Scientist: What is the target?

Colleague: A DCC family thiol-disulfide oxidoreductase from Spirulina, or possibly one domain of it. The site is mostly helical and largely hydrophobic, with some adjoining loops.

Scientist: The target's sequence is: MANPRYHVIYDGNCNLCVTFTQLLEQFDRGHLFDYTPMQDEATLAQWGIACQSGALGMILLDAQNPNHKWQGSAAAEEIARLLPLGDLFVQMYRNIPGMKPMGDRIYDQVRDNRYAWFGERESTYYSERRST

The starting design, a 74-residue minibinder with two helices, is: QLSSFIHFIAFQIRQIRRNAEINREIRRLRERAREAGGEEAERLRRRIRELEARRDRLIREALLHILFHALHFQ

This is the structural model for those sequences.
């Protein structure tokens, strides 16, 4: 399909986030997602996304319902759910007591330390499957 | 099992530490490269590129390890 069902908004200056995005691009192959760096403020403005919320991490938007969005660990979790076999894995993750709260905390630690731990890019990564 | 999960966490923590150390070295070499000239600057930039490639490999390994562990656990 030429029309994605979701928009993934990622930190294009973060090596971890770019590596994750590139793996997702290869795995999904354009079936569900397109990809926009949070540094593309013009595109984010078209979707009503405020850039100061970038401290919340990754953002996932429902292309069919722009008011429906996931931020931070919720975005990563929903992306995982949408991939093949992901719904089963995420259901297990959500139903094991303590697992989701721990995962949310881990996500926050990674987000806050992403540049120090994995490095910052000198130039922003723009996906070839970027929204236009 | 608990043992497999503990090894998984240990591996991920090790990858984070290795990446952080590489990033510190890259920052130091970039500073030196800005101050150096000619062949010294070029040599430093080559070393930086080598370290960046290693860092990126460690990131890919860590992410793929998460994926394989999740699939195996299923």
């Amino acid at each position: 399909m030429a029309n994605p069902r979701y928009h993934v908004i990622y930190d294009g200056n973060c090596n971890l986030c770019v590596t994750f995005t590139q793996l997702l691009e290869q795995f999904d192959r354009g079936h569900l997602f397109d990809y926009t760096p949070m540094q593309d403020e013009a595109t984010l403005a078209q979707w009503g996304i405020a850039c100061q919320s970038g401290a919340l991490g990754m953002i996932l938007l429902d292309a069919q319902n722009p008011n429906h969005k996931w931020q931070g660990s919720a975005a990563a979790e929903e992306i995982a759910r949408l991939l093949p076999l992901g719904d089963l894995f995420v259901q297990m993750y959500r139903n094991i007591p303590g697992m989701k709260p721990m995962g949310d905390r881990i996500y926050d630690q990674v987000r806050d330390n992403r540049y120090a731990w994995f490095g910052e890019r000198e130039s922003t990564y723009y996906s070839e499957r970027r929204s236009t | 099992q608990l043992s497999s999960f503990i090894h998984f966490i240990a591996f991920q923590i090790r990858q984070i530490r290795r990446n952080a150390e590489i990033n510190r070295e890259i920052r130091r070499l970039r500073e030196r490269a800005r101050e150096a000239g000619g062949e010294e600057a070029e040599r430093l930039r080559r070393r930086i590129r080598e370290l960046e490639a290693r860092r990126d490999r460690l990131i890919r390994e860590a992410l793929l390890h998460i994926l394989f562990h999740a699939l195996h656990f299923q």

Colleague: All structures and binding effects here are inferred by computation, not observed. Mutations are always in the binder.

Scientist: The first step is Ile59→Phe + Gln74→Pro. Ile59, in helix 2, rests against target Asn15, Leu16, Thr19 and Phe118, while terminal Gln74 has no steady contact. Briefly, the effect on binding?

Colleague: It is predicted to be severely impaired, and no reliable pose emerges. A ring may be too bulky at 59, though the proline could also contribute.

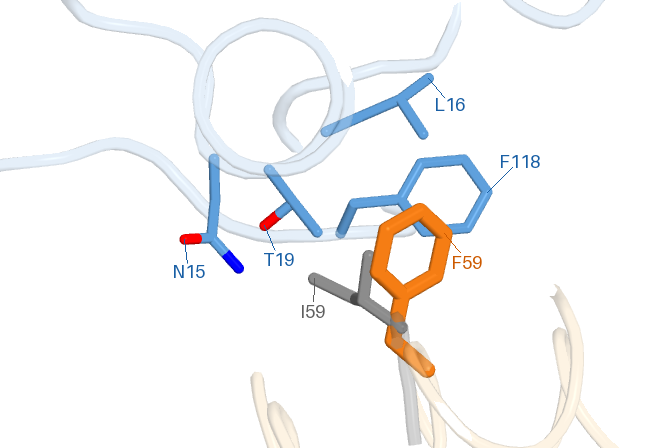
Ile59→Phe beside target Asn15, Leu16, Thr19 and Phe118, with the old side chain gray, the new one orange and the target blue. In every panel, a dashed line is a polar contact in that particular model; the text follows the consensus of the predictions, so the two can differ.

Scientist: Suppose we introduce Asn23→Glu + Leu64→Lys. Asn23, in helix 1, hydrogen-bonds to the target backbone at Ala116 and Trp117, and Leu64 touches target Leu23. What happens?

Colleague: Predicted binding decreases, and the placement becomes uncertain. Glutamate lacks asparagine's hydrogen-bond donor, and lysine brings charge to a greasy contact, so either could be responsible.

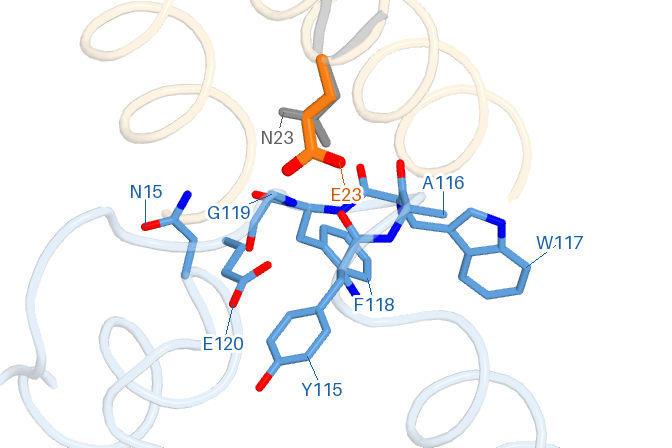
Asn23→Glu, laid onto the earlier pose, near target Tyr115, Ala116, Trp117 and Phe118.

Scientist: Ile16, in helix 1, leans on target Trp117 and Phe118. Does Ile16→Met sacrifice binding strength?

Colleague: Yes, predicted strength is sacrificed, with no dependable pose. Methionine is also hydrophobic, so shape probably matters: it is longer, floppier and unbranched.

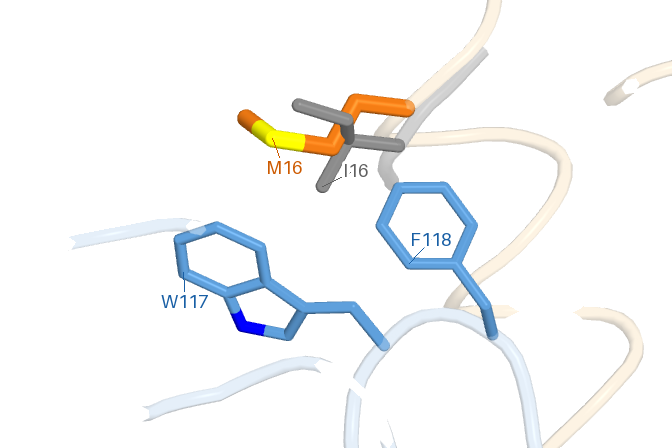
Ile16→Met beside target Trp117 and Phe118.

Scientist: Asn19 touches target Phe118, as does Ile59. Would Asn19→Leu + Ile59→Met disrupt binding?

Colleague: Yes, disruption is predicted, and the binder finds no clear position. Leucine removes a polar group and methionine removes a branch, but their effects can't be separated.

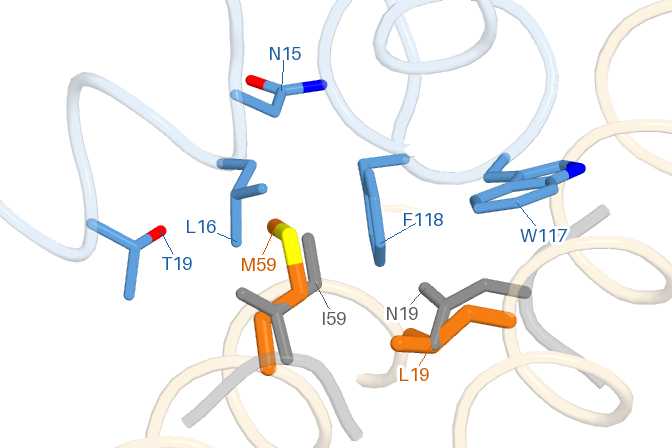
Asn19→Leu + Ile59→Met near target Asn15, Leu16, Thr19, Trp117 and Phe118.

Scientist: Arg30 forms a salt bridge with target Glu122, and Ile59 still sits by target Asn15, Leu16, Thr19 and Phe118. Is Arg30→Trp + Ile59→Val beneficial, detrimental or neutral?

Colleague: Detrimental, by prediction. Tryptophan hydrogen-bonds to Glu122 but cannot pair charges, and the shorter valine misses Asn15. Binder Arg55 and Asp56 pick up target Gly119 and Asn15, apparently without compensating. The starting design remains the running best.

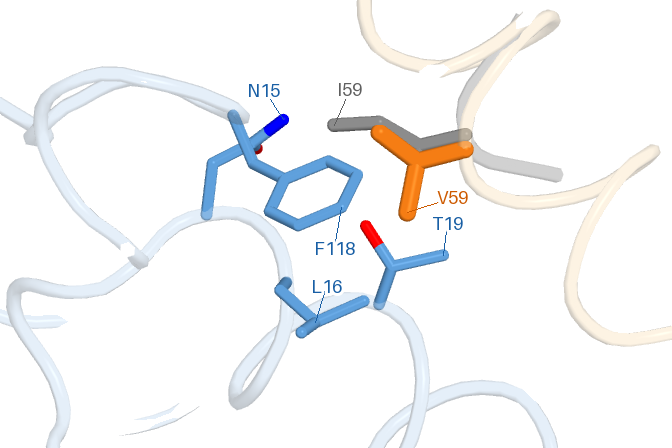
Ile59→Val among target Asn15, Leu16, Thr19 and Phe118.

Scientist: Ile16 lies against target Trp117 and Phe118, and Ala70, late in helix 2, against target Phe89. Tell me what Ile16→Val + Ala70→Ile does to affinity.

Colleague: It raises predicted affinity, and both mutations enter the running best. Each keeps its partners, while binder Asn23 gains target Phe118 and binder Leu71 gains target Pro84. Valine retains the branching, and isoleucine may fill more space beside Phe89, but neither can be credited alone.

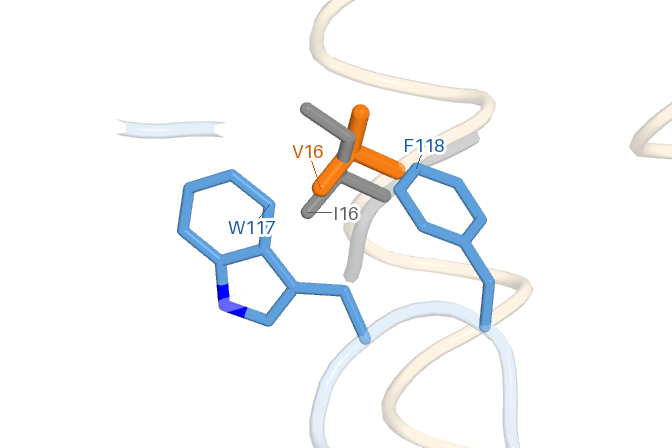
Ile16→Val against target Trp117 and Phe118.

Scientist: Now Val16 meets target Trp117 and Phe118, and Arg30 still pairs with target Glu122. Briefly, Val16→Arg + Arg30→Met and binding?

Colleague: Greatly impaired in the prediction, with no credible pose. A long, charged side chain probably fits poorly at 16, and methionine cannot form the salt bridge.

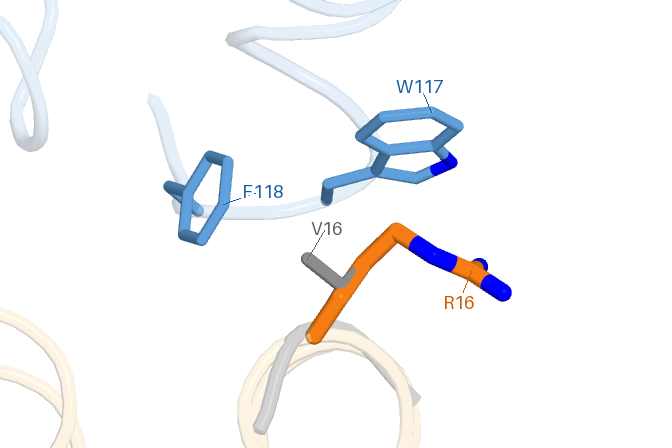
Val16→Arg beside target Trp117 and Phe118.

Scientist: Say we introduce Asn19→Leu + Leu63→Tyr. Asn19 touches target Phe118, and Leu63, in helix 2, nestles among target Leu16, Thr19, Phe20 and Leu23. What happens?

Colleague: Predicted binding falls sharply, and the pose is unresolved. Tyrosine may overfill that hollow, although Asn19→Leu also appeared in an earlier setback.

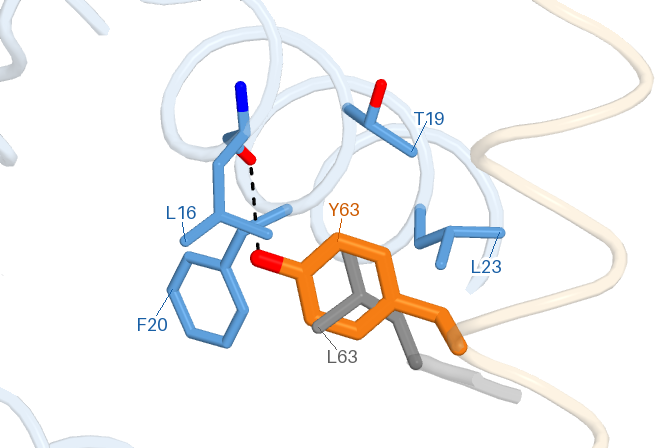
Leu63→Tyr among target Leu16, Thr19, Phe20 and Leu23.

Scientist: In helix 2, Asp56 grazes target Asn15, and Arg60 brushes target Thr19, Leu23 and Gln26. Does Asp56→Glu + Arg60→His cost binding strength?

Colleague: No, predicted strength is about preserved. His60 settles against Thr19 and Leu23, but Glu56 has no steady partner. Binder Asn23 loses target Phe118, and Arg30 loses its salt bridge. Gains and losses may cancel, and neither mutation is kept.

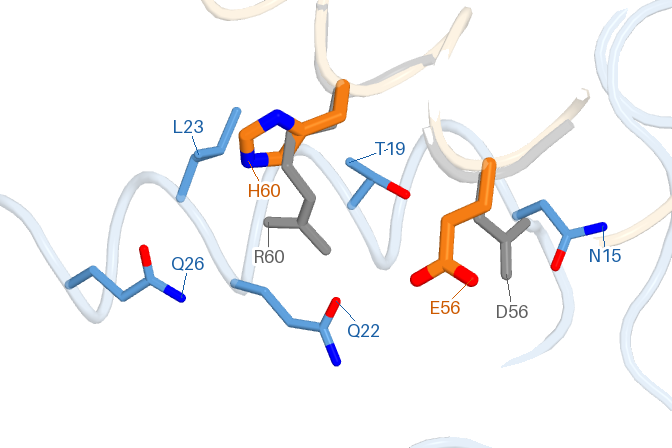
Asp56→Glu + Arg60→His near target Asn15, Thr19, Gln22, Leu23 and Gln26.

Scientist: Phe68, in helix 2, makes no lasting contact with the target. Would Phe68→His disrupt binding?

Colleague: No, it enhances predicted binding and joins the running best. His68 has no lasting contact either, so the contacts don't explain the gain. A more polar ring may simply suit a position off the interface.

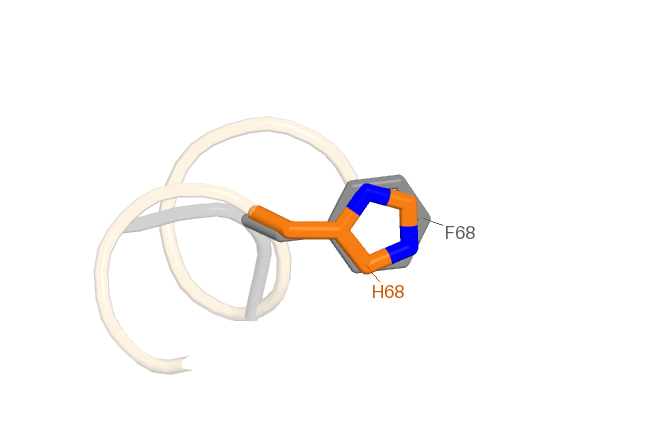
Phe68→His, with no target residue close enough to draw.

Scientist: Asn19 rests on target Phe118, and Arg30 pairs with target Glu122. Choose a label for Asn19→Ser + Arg30→Lys: beneficial, detrimental or neutral.

Colleague: Beneficial, as modelled, and both are carried forward. Lys30 keeps the salt bridge, while Ser19 still touches Phe118 and adds a hydrogen bond to the target backbone at Trp117. Binder Asn23 trades its Trp117 bond for the backbone of target Tyr115 and leaves Phe118. Binder Arg55 bonds to Phe118's backbone, and Asp56 to target Asn15, which Ile59 releases. The small serine may permit this richer polar network, though lysine could share the credit.

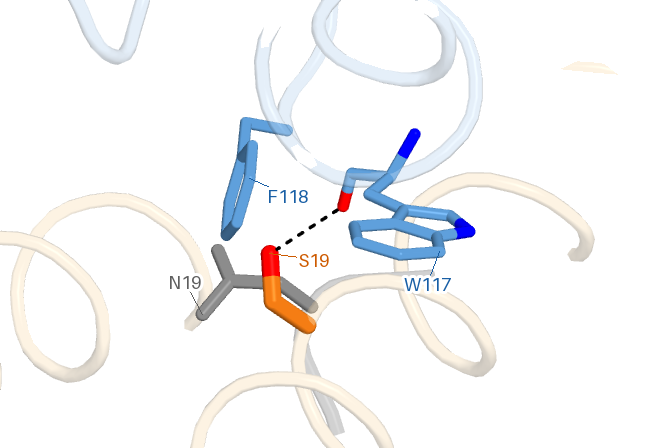
Asn19→Ser beside target Trp117 and Phe118.

Scientist: Val16 sits on target Trp117 and Phe118, and Phe73, in the tail, covers target Leu88, Phe89 and Met92. What does Val16→Glu + Phe73→Val do to affinity?

Colleague: It lowers predicted affinity greatly. Glu16 still touches both rings, but Val73 reaches only Phe89. Charge against aromatic surface and reduced hydrophobic coverage are both plausible costs.

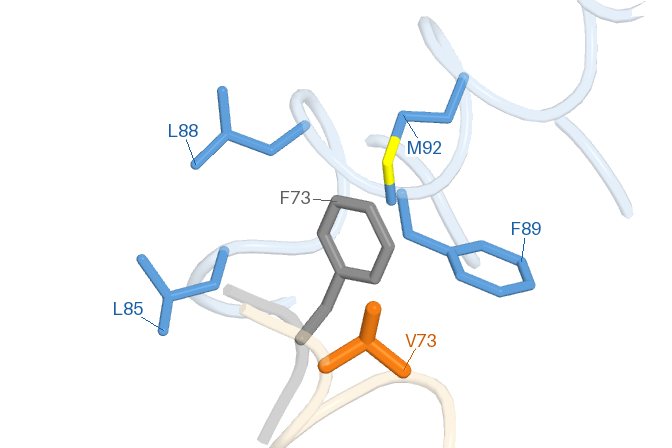
Phe73→Val near target Leu85, Leu88, Phe89 and Met92.

Scientist: In helix 2, Ala62 has no steady partner, and Leu67 just skims target Leu83. Briefly, Ala62→Met + Leu67→Ala and binding?

Colleague: Impaired, the prediction says. Met62 reaches target Phe118, and binder Asn23 regains its Trp117 bond. But Ala67 has no steady contact, binder Ile70 loses target Leu83, and binder Leu71 loses target Phe27 and Pro84. Leu67 may support this end of the interface, or methionine may shift the helix.

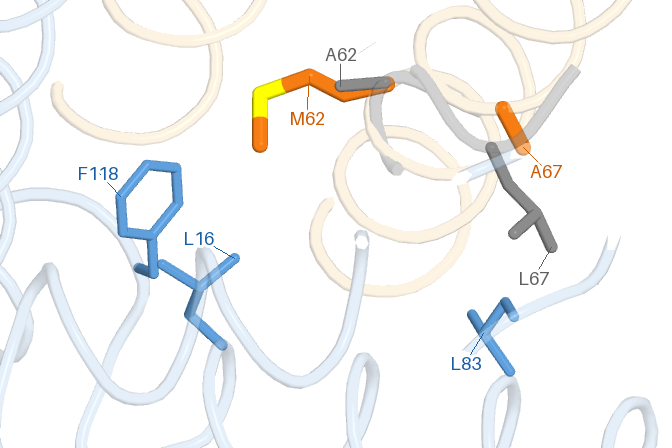
Ala62→Met + Leu67→Ala near target Leu16, Leu83 and Phe118.

Scientist: Suppose we introduce Val16→Thr + Arg55→His. Val16 contacts target Trp117 and Phe118, and Arg55 hydrogen-bonds to Phe118's backbone. What happens?

Colleague: Predicted binding stays about where it is, and neither is kept. Thr16 holds both rings, probably because it is shaped like valine. His55 lies against Phe118 instead of bonding to it, and binder Asp56 loses its bond to target Asn15, so those bonds seem replaceable.

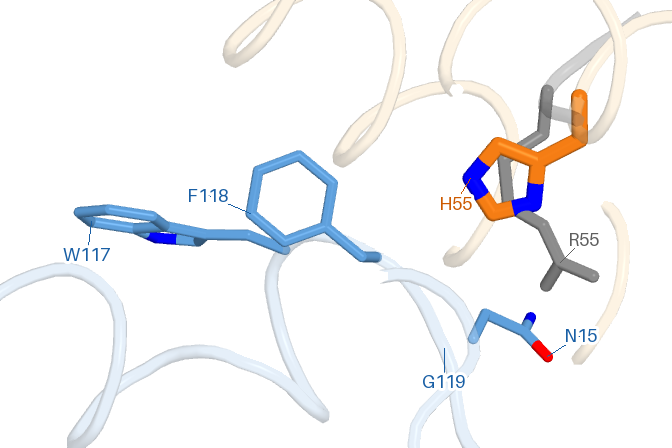
Arg55→His near target Asn15, Trp117, Phe118 and Gly119.

Scientist: Ser3, at the start of helix 1, has no regular target contact. Does Ser3→Pro sacrifice strength?

Colleague: No, predicted strength is essentially preserved, and the running best stands. Pro3 also stays off the target, and a helix's first turn often tolerates proline.

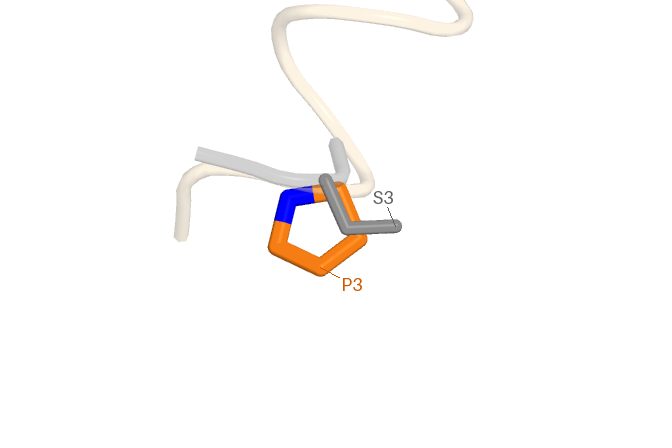
Ser3→Pro, with no target residue near enough to draw.

Scientist: Leu71 touches target Phe27 and Pro84, and Phe73 spans target Leu88, Phe89 and Met92. Would Leu71→Lys + Phe73→Gln disrupt binding?

Colleague: Yes, predicted binding is disrupted. Lys71 has no steady partner, Gln73 only brushes Met92, and binder Ile70 loses target Leu83. Polar side chains probably have little to gain on this oily patch.

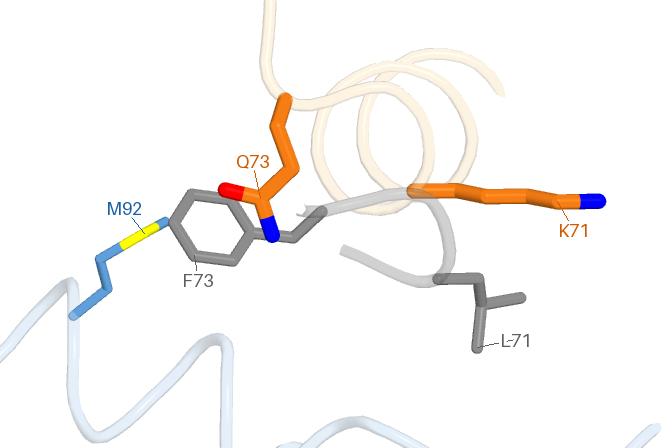
Leu71→Lys + Phe73→Gln near target Met92, with the old binder laid onto the new pose.

Scientist: Ile59 now sits against target Leu16, Thr19 and Phe118. Which label fits Ile59→Phe alone: beneficial, detrimental or neutral?

Colleague: Strongly detrimental, by prediction, with no trustworthy pose. So in this design the ring is harmful without any proline at 74. Since methionine and valine also appeared in weaker designs, the space seems suited to isoleucine's size and shape.

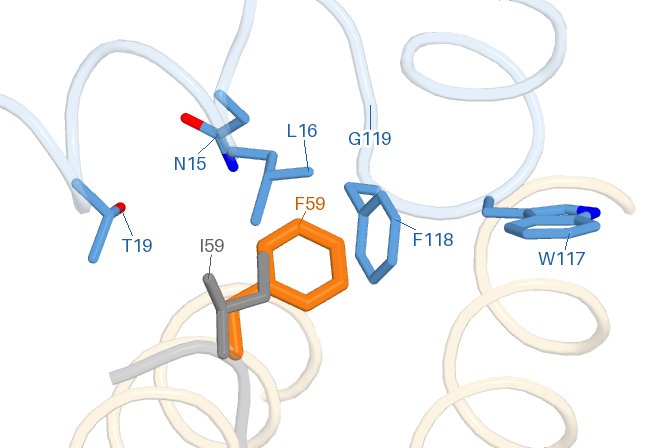
Ile59→Phe near target Asn15, Leu16, Thr19 and Phe118.

Scientist: Arg55 bonds to the backbone of target Phe118, and Leu63 sits among target Leu16, Thr19, Phe20 and Leu23. Tell me what Arg55→Glu + Leu63→Tyr does to affinity.

Colleague: It lowers predicted affinity steeply, leaving no convincing pose. Both designs with Tyr63 fare very poorly, which suggests crowding, but it never appears alone, and reversing the charge at 55 may also hurt.

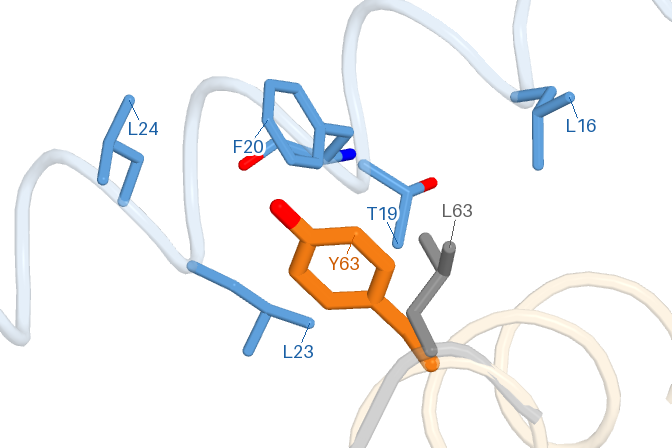
Leu63→Tyr, laid onto the earlier pose, among target Leu16, Thr19, Phe20 and Leu23.

Scientist: Which design is best overall?

Colleague: The one carrying Ile16→Val + Asn19→Ser + Arg30→Lys + Phe68→His + Ala70→Ile. It is predicted to bind far better than the start, with a confidently modelled interface. Its sequence is: QLSSFIHFIAFQIRQVRRSAEINREIRRLKERAREAGGEEAERLRRRIRELEARRDRLIREALLHILHHILHFQ

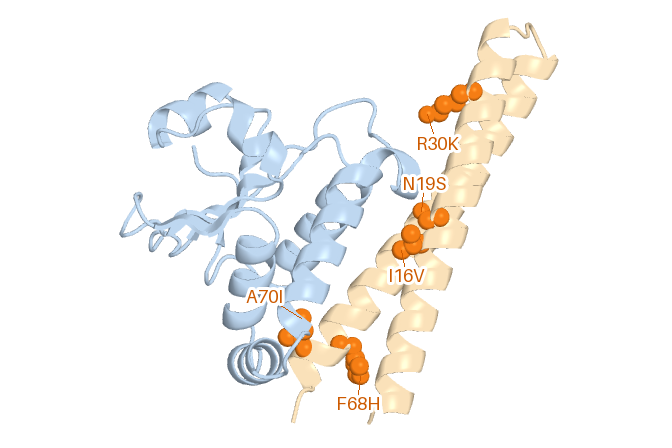
The final complex, with the target pale blue, the binder pale orange and side chains that differ from the start as orange spheres.

Scientist: So what does this target want from a binder?

Colleague: On helix 1, the predictions favor a compact, branched residue at 16 against target Trp117 and Phe118. Ser19, Ala20's backbone and Asn23 hydrogen-bond to the target backbone from Tyr115 to Trp117, and a positive residue at 30 meets target Glu122.

On helix 2, they favor Ile59, Leu63 and Leu64 along the target surface from Leu16 to Leu23. Farther on, hydrophobic Ile70, Leu71 and Phe73 cover the patch around target Phe27, Leu83 and Phe89, perhaps supported by binder Leu67. Off the interface, histidine is preferred to phenylalanine at 68.

They argue against long or charged side chains at 16, aromatic rings at 59 and probably 63, and small or polar replacements around 71 and 73, though much of that evidence comes from paired mutations.